# Fitting a nanobody to a half-greasy, half-acidic site on a RelE/ParE toxin

A surface that is hydrophobic at one end and acidic at the other poses a double problem. Nonpolar side chains want a close-fitting cover that excludes water, while carboxylates are costly to pull out of water unless a polar partner takes its place. The site considered here is such a surface: a mostly helical face, with a few basic residues mixed in, of a type II toxin-antitoxin system RelE/ParE family toxin from Eggerthellaceae. The binder is a 123-residue nanobody (VHH). All structures and binding effects described here are computed; none is measured.

Target sequence: MGYTVNKSLRFECDYGDILAYLVDDLKSPRSALALINEMDRVIDFLETTPFANSVSTKPTLAKNEYREMTVKSYVVVYRVQESIVHLVRMFHQTQRYERFVMEWER

Starting nanobody: QWQLVESGGGLVQAGGSLRLSCTASGFTISSYRVGWYRQTAGNEREWVAFILPNGIKIYADSVKGRFTISRDNAKNTVYLQMNSLKPEDTAVYYCAAGTRKRRLTANGGDGYWGQGTPVTVSS

Folding the sequences together gives this model.
Amino acid sequence: MGYTVNKSLRFECDYGDILAYLVDDLKSPRSALALINEMDRVIDFLETTPFANSVSTKPTLAKNEYREMTVKSYVVVYRVQESIVHLVRMFHQTQRYERFVMEWER
Amino acid sequence: QWQLVESGGGLVQAGGSLRLSCTASGFTISSYRVGWYRQTAGNEREWVAFILPNGIKIYADSVKGRFTISRDNAKNTVYLQMNSLKPEDTAVYYCAAGTRKRRLTANGGDGYWGQGTPVTVSS
């Protein structure tokens, strides 16, 4: 019993931008490596227990059944459809990101 | 059968350059994380550089600005260009490929490993 994790193009861009920021701007390759390893663990977890996190408490995200998973200081926004976990966006946990997620629903 | 083969190691004077190669067979190298590690006698392996499938490159502080990792997909090969070499860069250099399930860590990990290529930098 498992799920396939699918990364949207936008998620790949968000994740890549964060990694590039850690490496190039913050000069912190150790933080980038740590984030990669933790993301791997999160994806492994989502393949088996994607519903362990409740639906987002943010009204706009909850309305569309988005869920949130913390990865280091970042939040992964995802949604489960049938047996696929769709990773939609990734933000820093201090951002007010609910508006930006809705921009990609169209 | 998955294999990684390193080459290009040798003896070089301080300030010199070497280019290491890591050629993969049995899998497409660009689909995996690939990293270079180095190990001196009596010490743990330490990571040197990684290249991710999306092309992001990550370097250890000790080599940043001097070493460059790159990938040639047509040759299924990852390179480590080592410039401005110092005696403390003397080590056996290993290439490793990792997946989400067989992780590479800062000191090695459970990935697929080459046999190593020795590099000696003399003063």
């Amino acid at each position: 019993m498992g799920y396939t994790v699918n990364k949207s193009l936008r998620f790949e861009c968000d994740y890549g931008d964060i990694l590039a920021y850690l490496v190039d701007d913050l000069k912190s390759p150790r933080s980038a490596l740590a984030l990669i390893n933790e993301m791997d663990r999160v994806i492994d977890f989502l393949e088996t227990t994607p519903f362990a996190n409740s639906v987002s408490t943010k009204p706009t995200l909850a309305k569309n059944e988005y869920r949130e998973m913390t990865v280091k200081s970042y939040v992964v926004v995802y949604r489960v459809q049938e047996s696929i976990v769709h990773l939609v966006r990734m933000f820093h946990q201090t951002q007010r990101y609910e508006r930006f997620v809705m921009e990609w629903e169209r | 059968q998955w294999q990684l083969v390193e080459s290009g190691g040798g003896l070089v004077q301080a300030g010199g350059s070497l280019r290491l190669s890591c050629t993969a067979s049995g899998f497409t190298i660009s689909s995996y994380r690939v990293g270079w590690y180095r190990q001196t006698a009596g010490n743990e392996r330490e990571w040197v550089a990684f290249i991710l499938p999306n092309g992001i490159k990550i370097y250890a502080d000790s080599v940043k600005g001097r070493f460059t990792i790159s990938r040639d997909n047509a040759k299924n090969t990852v390179y480590l260009q080592m410039n401005s070499l110092k005696p403390e860069d003397t080590a056996v250099y290993y290439c490793a490929a990792g997946t989400r399930k067989r992780r590479l860590t800062a000191n090695g990990g459970d990935g697929y490993w080459g046999q190593g290529t020795p590099v000696t930098v003399s003063s």

Numbering runs sequentially along each chain and follows no antibody scheme. In the starting model, the binder's CDR2 residues Phe50, Leu52, Ile56 and Ile58, together with framework Trp47, cover a nonpolar patch formed by target Gly16, Leu19, Val23, Pro29, Leu33 and Ile36. The binder's Arg33 in CDR1 and Arg100, Lys101 and Arg103 in CDR3 face an acidic stripe, target Asp40, Asp44 and Glu47, on successive turns of a helix. Each mutant is made from, and compared with, the best design so far, called the working design.

Mutant 1. T99D puts a carboxylate in place of a CDR3 threonine that has no steady contact with the target. The prediction for T99D: probably a far better binder. Asp99 makes no lasting contact either, although binder Ile56 now also rests against target Ala20. The contacts do not explain so large a gain; possibly an acid beside a run of basic residues helps settle the loop's shape. T99D enters the working design.

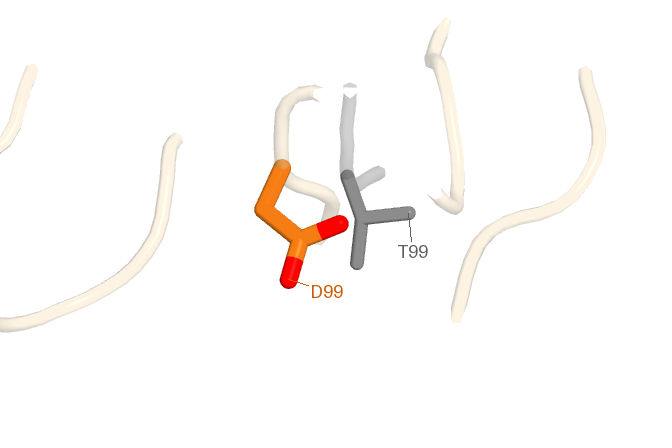
Close-up of T99D, with the old side chain gray and the new one orange; target residues, blue in close-ups, are too distant to be drawn here. Each close-up shows one of several predicted models, with close polar atoms joined by dashes; the discussion ignores those that don't recur across predictions.

Mutant 2. A106E replaces a CDR3 alanine, also without a regular partner on the target, with a longer, acidic side chain. With A106E, predicted affinity for the target increases. Glu106 forms a salt bridge with target Arg30, a basic residue beside the nonpolar patch. The gain likely comes from engaging a charge that alanine has neither the reach nor the chemistry to use. The working design now carries T99D and A106E.

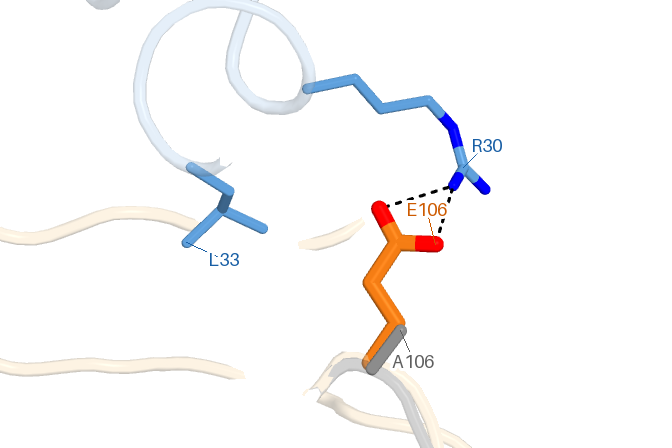
The A106E substitution with target Arg30 and Leu33.

Mutant 3. R100H alters a CDR3 arginine that lies against target Asp40 and Ile43 and forms salt bridges with Asp44 and Glu47. Relative to the working design, R100H is predicted to make the nanobody a poorer binder. His100 touches the same residues and hydrogen-bonds to Glu47, but the salt bridges are gone. Histidine is shorter and mostly neutral, so the lost charge pairing seems to outweigh new packing elsewhere, of binder Arg33 on target Ile36 and binder Arg103 on target Arg41. Arg100 stays.

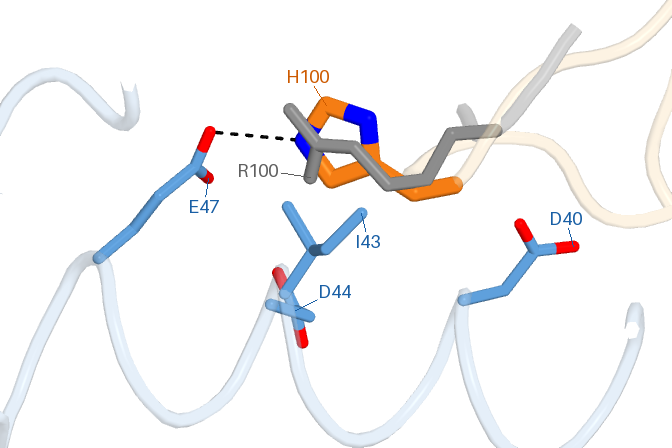
The R100H substitution with target Asp40, Ile43, Asp44 and Glu47.

Mutant 4. R103W puts tryptophan in place of the CDR3 arginine that leans on target Asp40 and pairs with Asp44. Once R103W is introduced, the nanobody is expected to become a much weaker binder. The model no longer places it on the target with confidence, so there are no new contacts to read. A bulky, uncharged ring is plausibly a poor match for a row of carboxylates. The substitution is dropped.

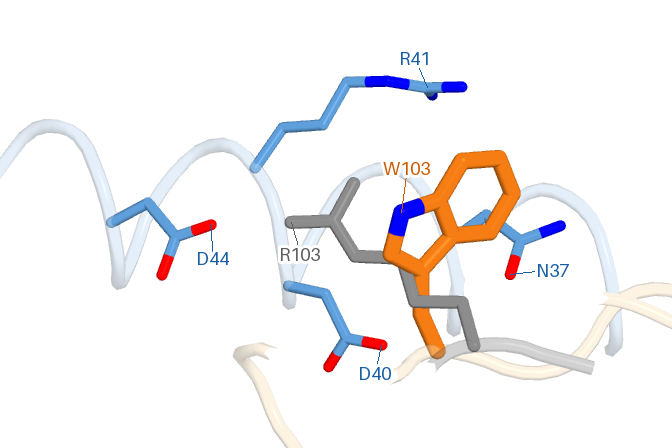
The R103W substitution with target Asn37, Asp40, Arg41 and Asp44.

Mutant 5. I58T exchanges a CDR2 isoleucine, nestled against target Val23 and Pro29, for threonine. In the I58T variant, modelled recognition of the target is far poorer than in the working design, and no reliable bound arrangement emerges. Threonine keeps the branched shape but is smaller and carries a hydroxyl, so it probably gives up hydrophobic packing while putting a polar group in a greasy spot. Ile58 is retained.

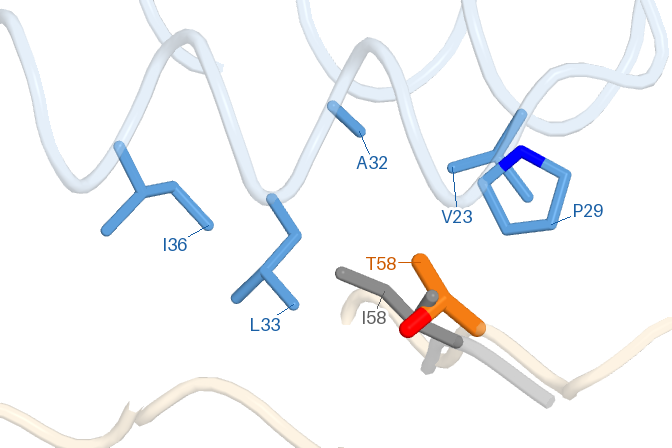
The I58T substitution with target Val23, Pro29, Ala32, Leu33 and Ile36.

Mutant 6. K101V swaps a CDR3 lysine, salt-bridged to target Glu47 in the working design, for a short nonpolar residue. The computed verdict on K101V: probably a worse binder. Val101 has no persistent contact with the target. Losing the charge pair is the simplest explanation, and the lysine is kept.

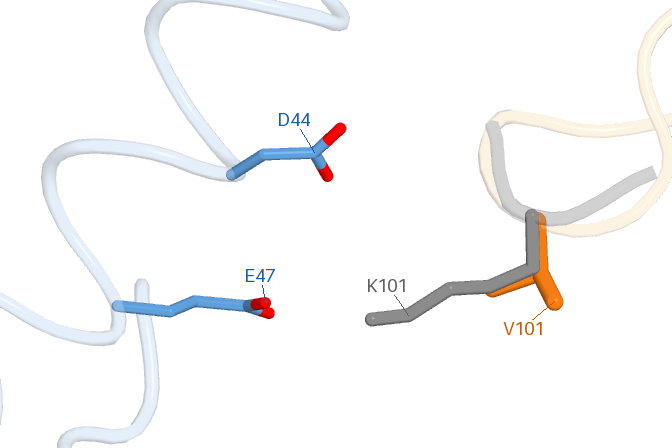
The K101V substitution with target Asp44 and Glu47.

Mutant 7. Y59G removes the whole side chain of a CDR2 tyrosine that only grazes target Pro29. In the event of Y59G, affinity is expected to stay about where it is. Gly59 brushes Pro29 just as lightly, which suggests that the aromatic ring adds little to the interface. With nothing gained, the working design keeps Tyr59.

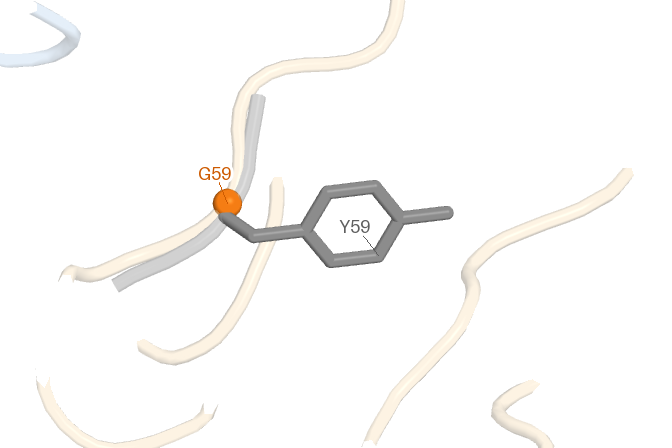
The Y59G substitution, with no target residue near enough to be drawn.

Mutant 8. R103Q offers a neutral amide where the binder's arginine touches target Asp40 and bridges to Asp44. Compared with the working design, R103Q gives a far poorer predicted binder. The complex becomes too uncertain to describe. Glutamine is flexible and can donate hydrogen bonds, so polarity alone appears insufficient at this position. Arg103 remains.

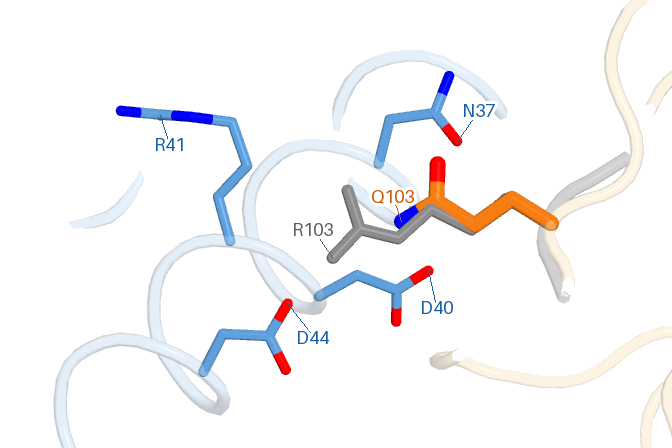
The R103Q substitution with target Asn37, Asp40, Arg41 and Asp44.

Mutant 9. Y59R places a long, positive side chain where the binder's tyrosine skims target Pro29. Once Y59R is in place, the nanobody becomes a much weaker binder in the model. Arg59 still hardly meets Pro29, and a close approach of like charges, binder Lys64 and target Lys27, disappears. Neither observation explains the drop. Since glycine is tolerated here, the cause is more likely something arginine brings, perhaps its charge, than the loss of tyrosine. Y59R is set aside.

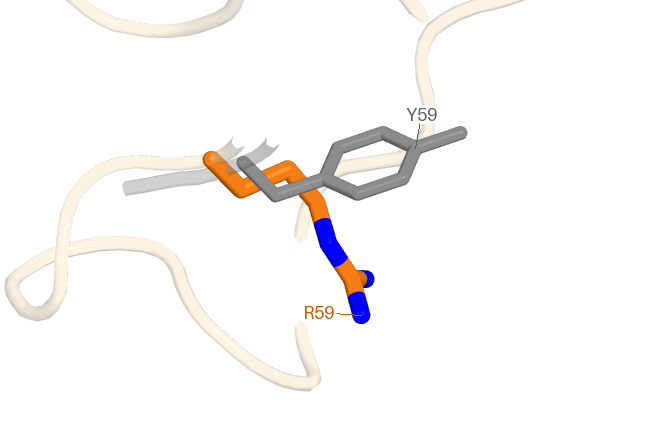
The Y59R substitution, with no target residue near enough to be drawn.

Mutant 10. F50Y adds a hydroxyl to the CDR2 phenylalanine that sits against target Leu33. In the F50Y variant, predicted recognition is about equal to that of the working design. Tyr50 covers Leu33 too, and binder Lys64 is no longer close to target Lys27. The shared ring presumably does the work, with the hydroxyl making little difference. Phe50 is left in place.

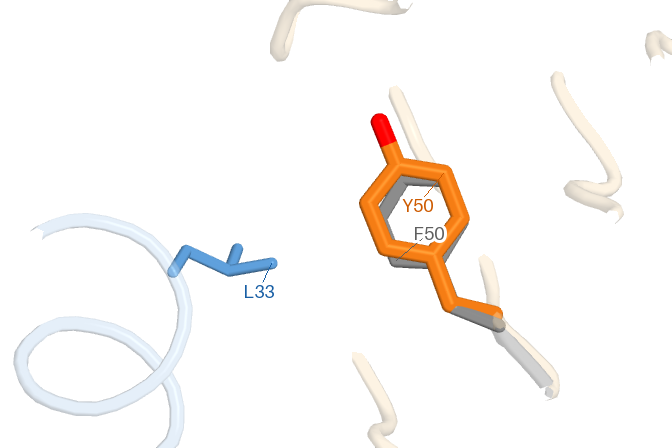
The F50Y substitution with target Leu33.

Mutant 11. R103I trades the binder arginine lying along target Asp40 and paired with Asp44 for a branched hydrocarbon. The forecast for R103I: probably a far worse binder, with no trustworthy model of the bound state. Isoleucine could in principle supply some packing, but it offers a carboxylate neither charge nor hydrogen bonds, which likely accounts for the loss. The working design is unchanged.

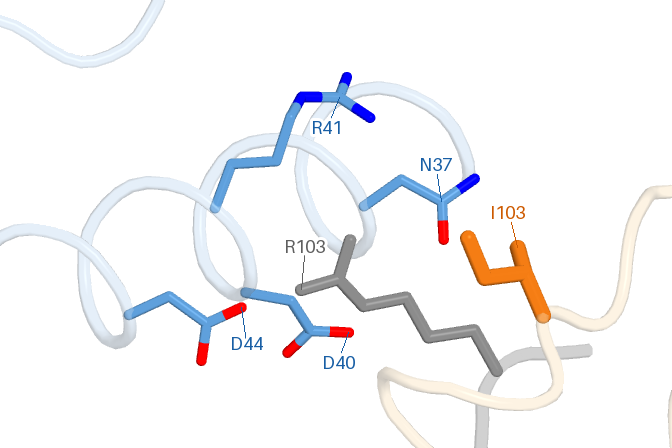
The R103I substitution with target Asn37, Asp40, Arg41 and Asp44.

Mutant 12. R103H puts an imidazole at the same binder position, in place of the arginine that engages target Asp40 and Asp44. With R103H, computed affinity decreases sharply, and the nanobody's placement is uncertain. Although often grouped with the basic residues, histidine is largely uncharged at neutral pH and has less reach, so it probably cannot reproduce the salt bridge. It is not adopted.

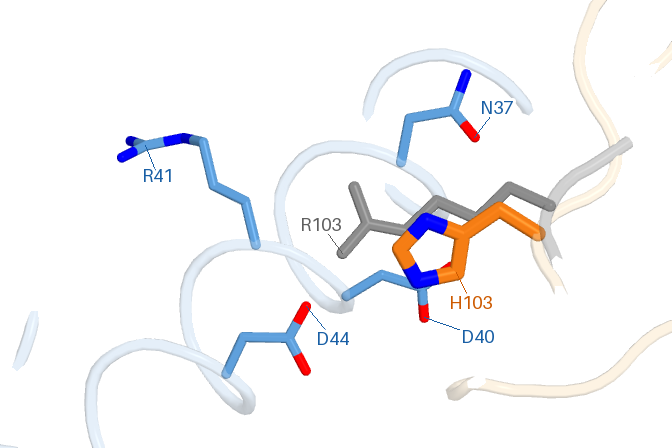
The R103H substitution with target Asn37, Asp40, Arg41 and Asp44.

Mutant 13. G108S gives a small side chain to a CDR3 glycine that has no stable contact with the target. Relative to the working design, G108S makes the nanobody a poorer binder by prediction. Ser108 finds no partner either, so the contacts offer no explanation. Glycine can adopt backbone angles that strain other residues, and the loop may depend on that freedom. Gly108 stays.

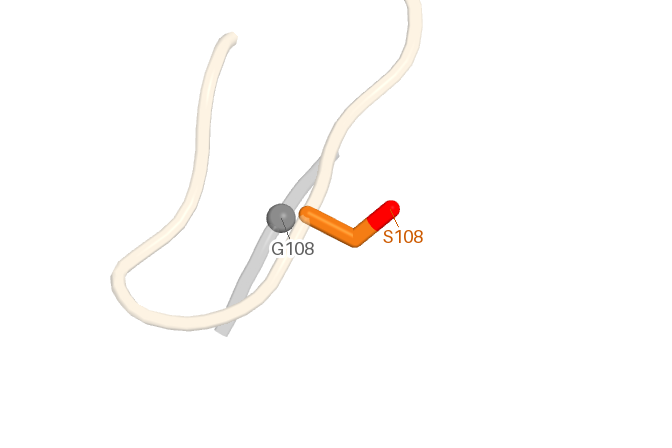
The G108S substitution, with no target residue near enough to be drawn.

Mutant 14. R103K substitutes one positive residue for another where the binder rests on target Asp40 and forms a salt bridge with Asp44. Once R103K is introduced, predicted binding becomes much weaker. Lys103 still lies against Asp40, but the bridge to Asp44 is missing; binder Lys64 also parts from target Lys27. Positive charge alone is apparently not enough. Arginine's extra length and flat, hydrogen-bonding guanidinium group may be what allow it to meet Asp44, and it is kept.

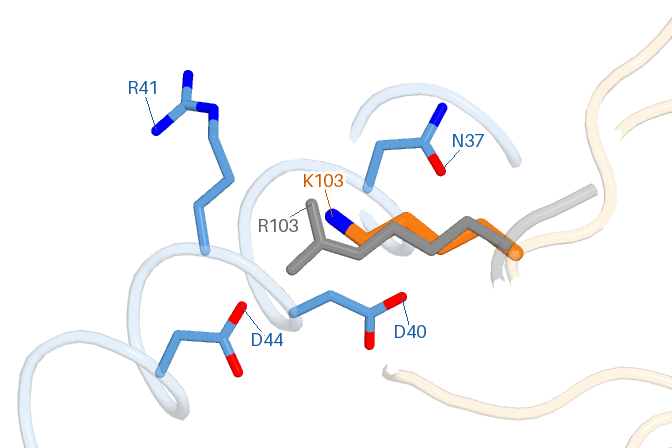
The R103K substitution with target Asn37, Asp40, Arg41 and Asp44.

Mutant 15. R103D reverses the charge of the binder residue that contacts target Asp40 and pairs with Asp44. In the R103D variant, computed recognition is far poorer than in the working design. No convincing complex is found. Besides removing the salt bridge, aspartate would be expected to repel the acidic stripe. The substitution goes no further.

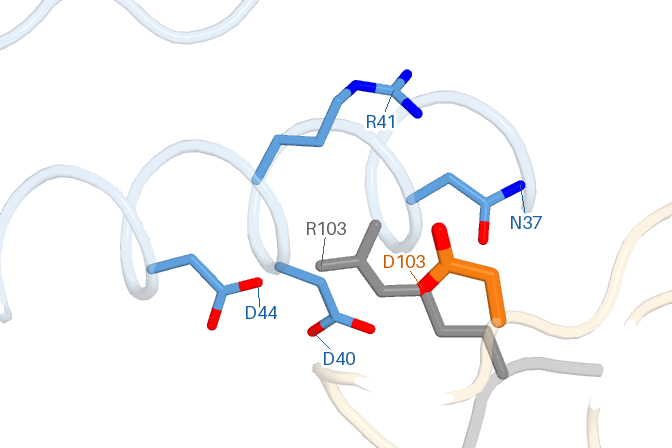
The R103D substitution with target Asn37, Asp40, Arg41 and Asp44.

Mutant 16. K101N replaces the binder lysine paired with target Glu47 with a short, neutral amide. The prediction for K101N: probably a far worse binder, and one whose position on the target is unresolved. Like valine, asparagine lacks lysine's charge and reach, which may explain why both lose ground. Why asparagine loses more cannot be read from the contacts. Lys101 remains.

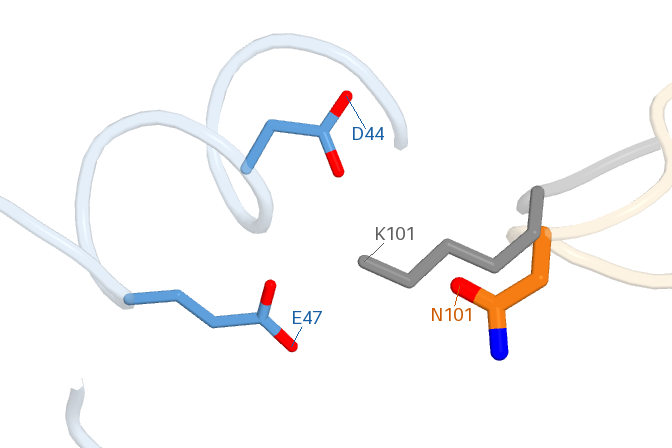
The K101N substitution with target Asp44 and Glu47.

Mutant 17. I58F installs an aromatic ring where the binder's isoleucine meets target Val23 and Pro29. In the event of I58F, affinity is predicted to decrease. Phe58 keeps Val23 and reaches target Ala32, Leu33 and Ile36, but gives up Pro29. Touching more residues need not mean fitting better. Taken with threonine, this suggests that the spot selects for size and shape as well as hydrophobicity. Ile58 is retained.

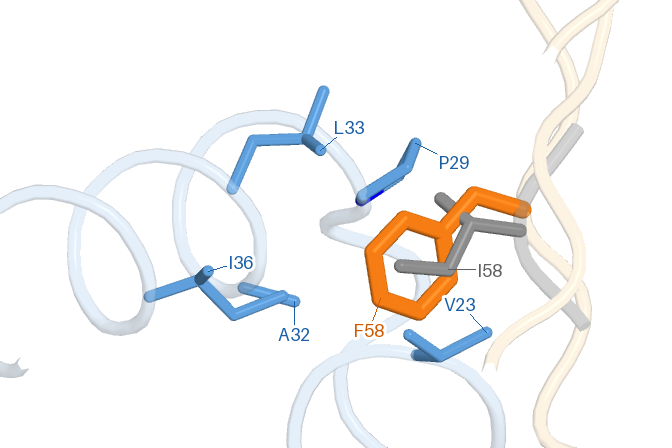
The I58F substitution with target Val23, Pro29, Ala32, Leu33 and Ile36.

Mutant 18. I56L moves the branch point of a CDR2 side chain that lies on target Gly16 and Leu19. Relative to the working design, I56L is predicted to make the nanobody a better binder. Leu56 holds on to Leu19 and packs against target Ala20 in place of Gly16. The two side chains are isomers of similar hydrophobicity, so the gain probably reflects a shape that sits more comfortably on this helix. I56L joins T99D and A106E in the working design.

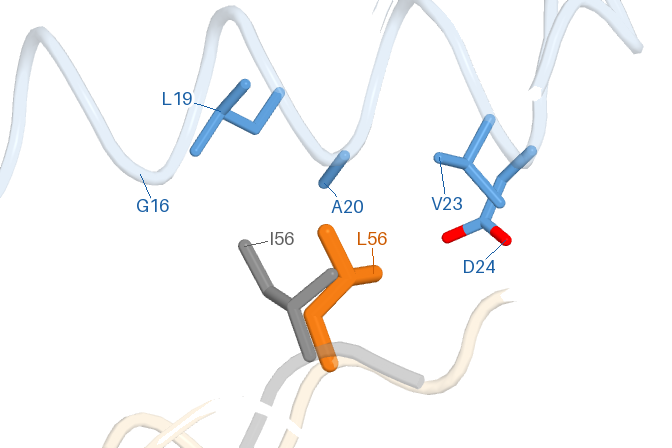
The I56L substitution with target Gly16, Leu19, Ala20, Val23 and Asp24.

Mutant 19. I58T is now made with Leu56 nearby, replacing the binder isoleucine that covers target Val23 and Pro29. Once I58T is introduced, the nanobody is modelled as a much weaker binder. As before, it has no dependable position on the target, so leucine at 56 does not seem to relieve the need for a well-fitted nonpolar side chain at 58. The substitution is dropped.

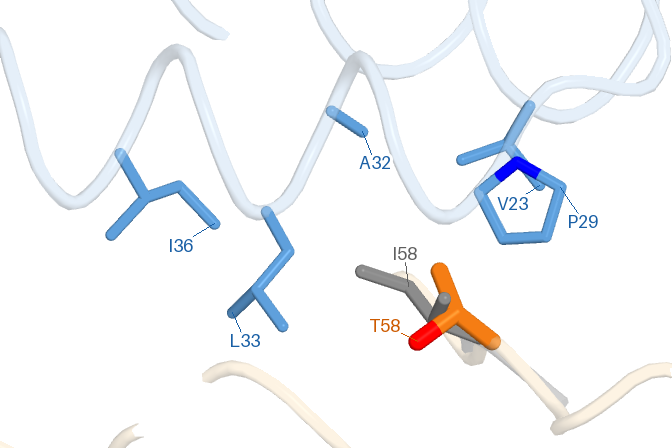
The I58T substitution with target Val23, Pro29, Ala32, Leu33 and Ile36.

The best design overall is mutant 18, which carries I56L, T99D and A106E. It is predicted to bind far better than the starting nanobody, and its interface is modelled with confidence.

Final nanobody: QWQLVESGGGLVQAGGSLRLSCTASGFTISSYRVGWYRQTAGNEREWVAFILPNGLKIYADSVKGRFTISRDNAKNTVYLQMNSLKPEDTAVYYCAAGDRKRRLTENGGDGYWGQGTPVTVSS

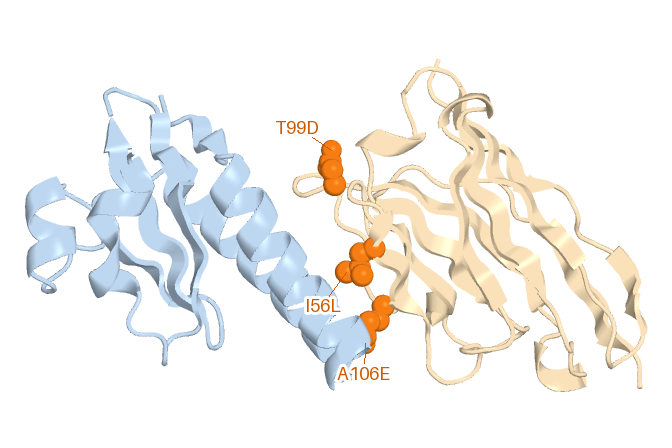
The whole final complex, with the target pale blue, the binder pale orange and the side chains that differ from the start shown as orange spheres.

What does this target want from a binder? Along the acidic stripe, the predictions favor long, positive side chains. In the final model, binder Arg33 pairs with target Asp40, binder Arg100 and Lys101 with target Asp44 and Glu47, and binder Arg103 with target Asp44. Position 103 appears to need arginine specifically, since every replacement tried, even lysine, fares far worse. An acid at binder position 106 is favored for pairing with target Arg30.

Over the nonpolar patch, the predictions favor hydrophobic side chains of the proper shape: leucine at binder position 56 against target Leu19 and Ala20, isoleucine at 58 against Val23 and Pro29, and either phenylalanine or tyrosine at 50 against Leu33. Binder Trp47 and Leu52 complete this cover, though they, like Arg33, are never varied. Away from direct contact, CDR3 does better with aspartate than threonine at 99, and with glycine than serine at 108, for reasons that remain uncertain.

The predictions argue against removing the positive charges at binder positions 100, 101 and 103, putting a small polar or bulky aromatic residue at 58, or placing arginine at 59. Like charges remain close in the final model, binder Lys64 near target Lys27 and binder Arg103 near target Arg41, and they seem tolerable so long as the salt bridges and hydrophobic fit are preserved.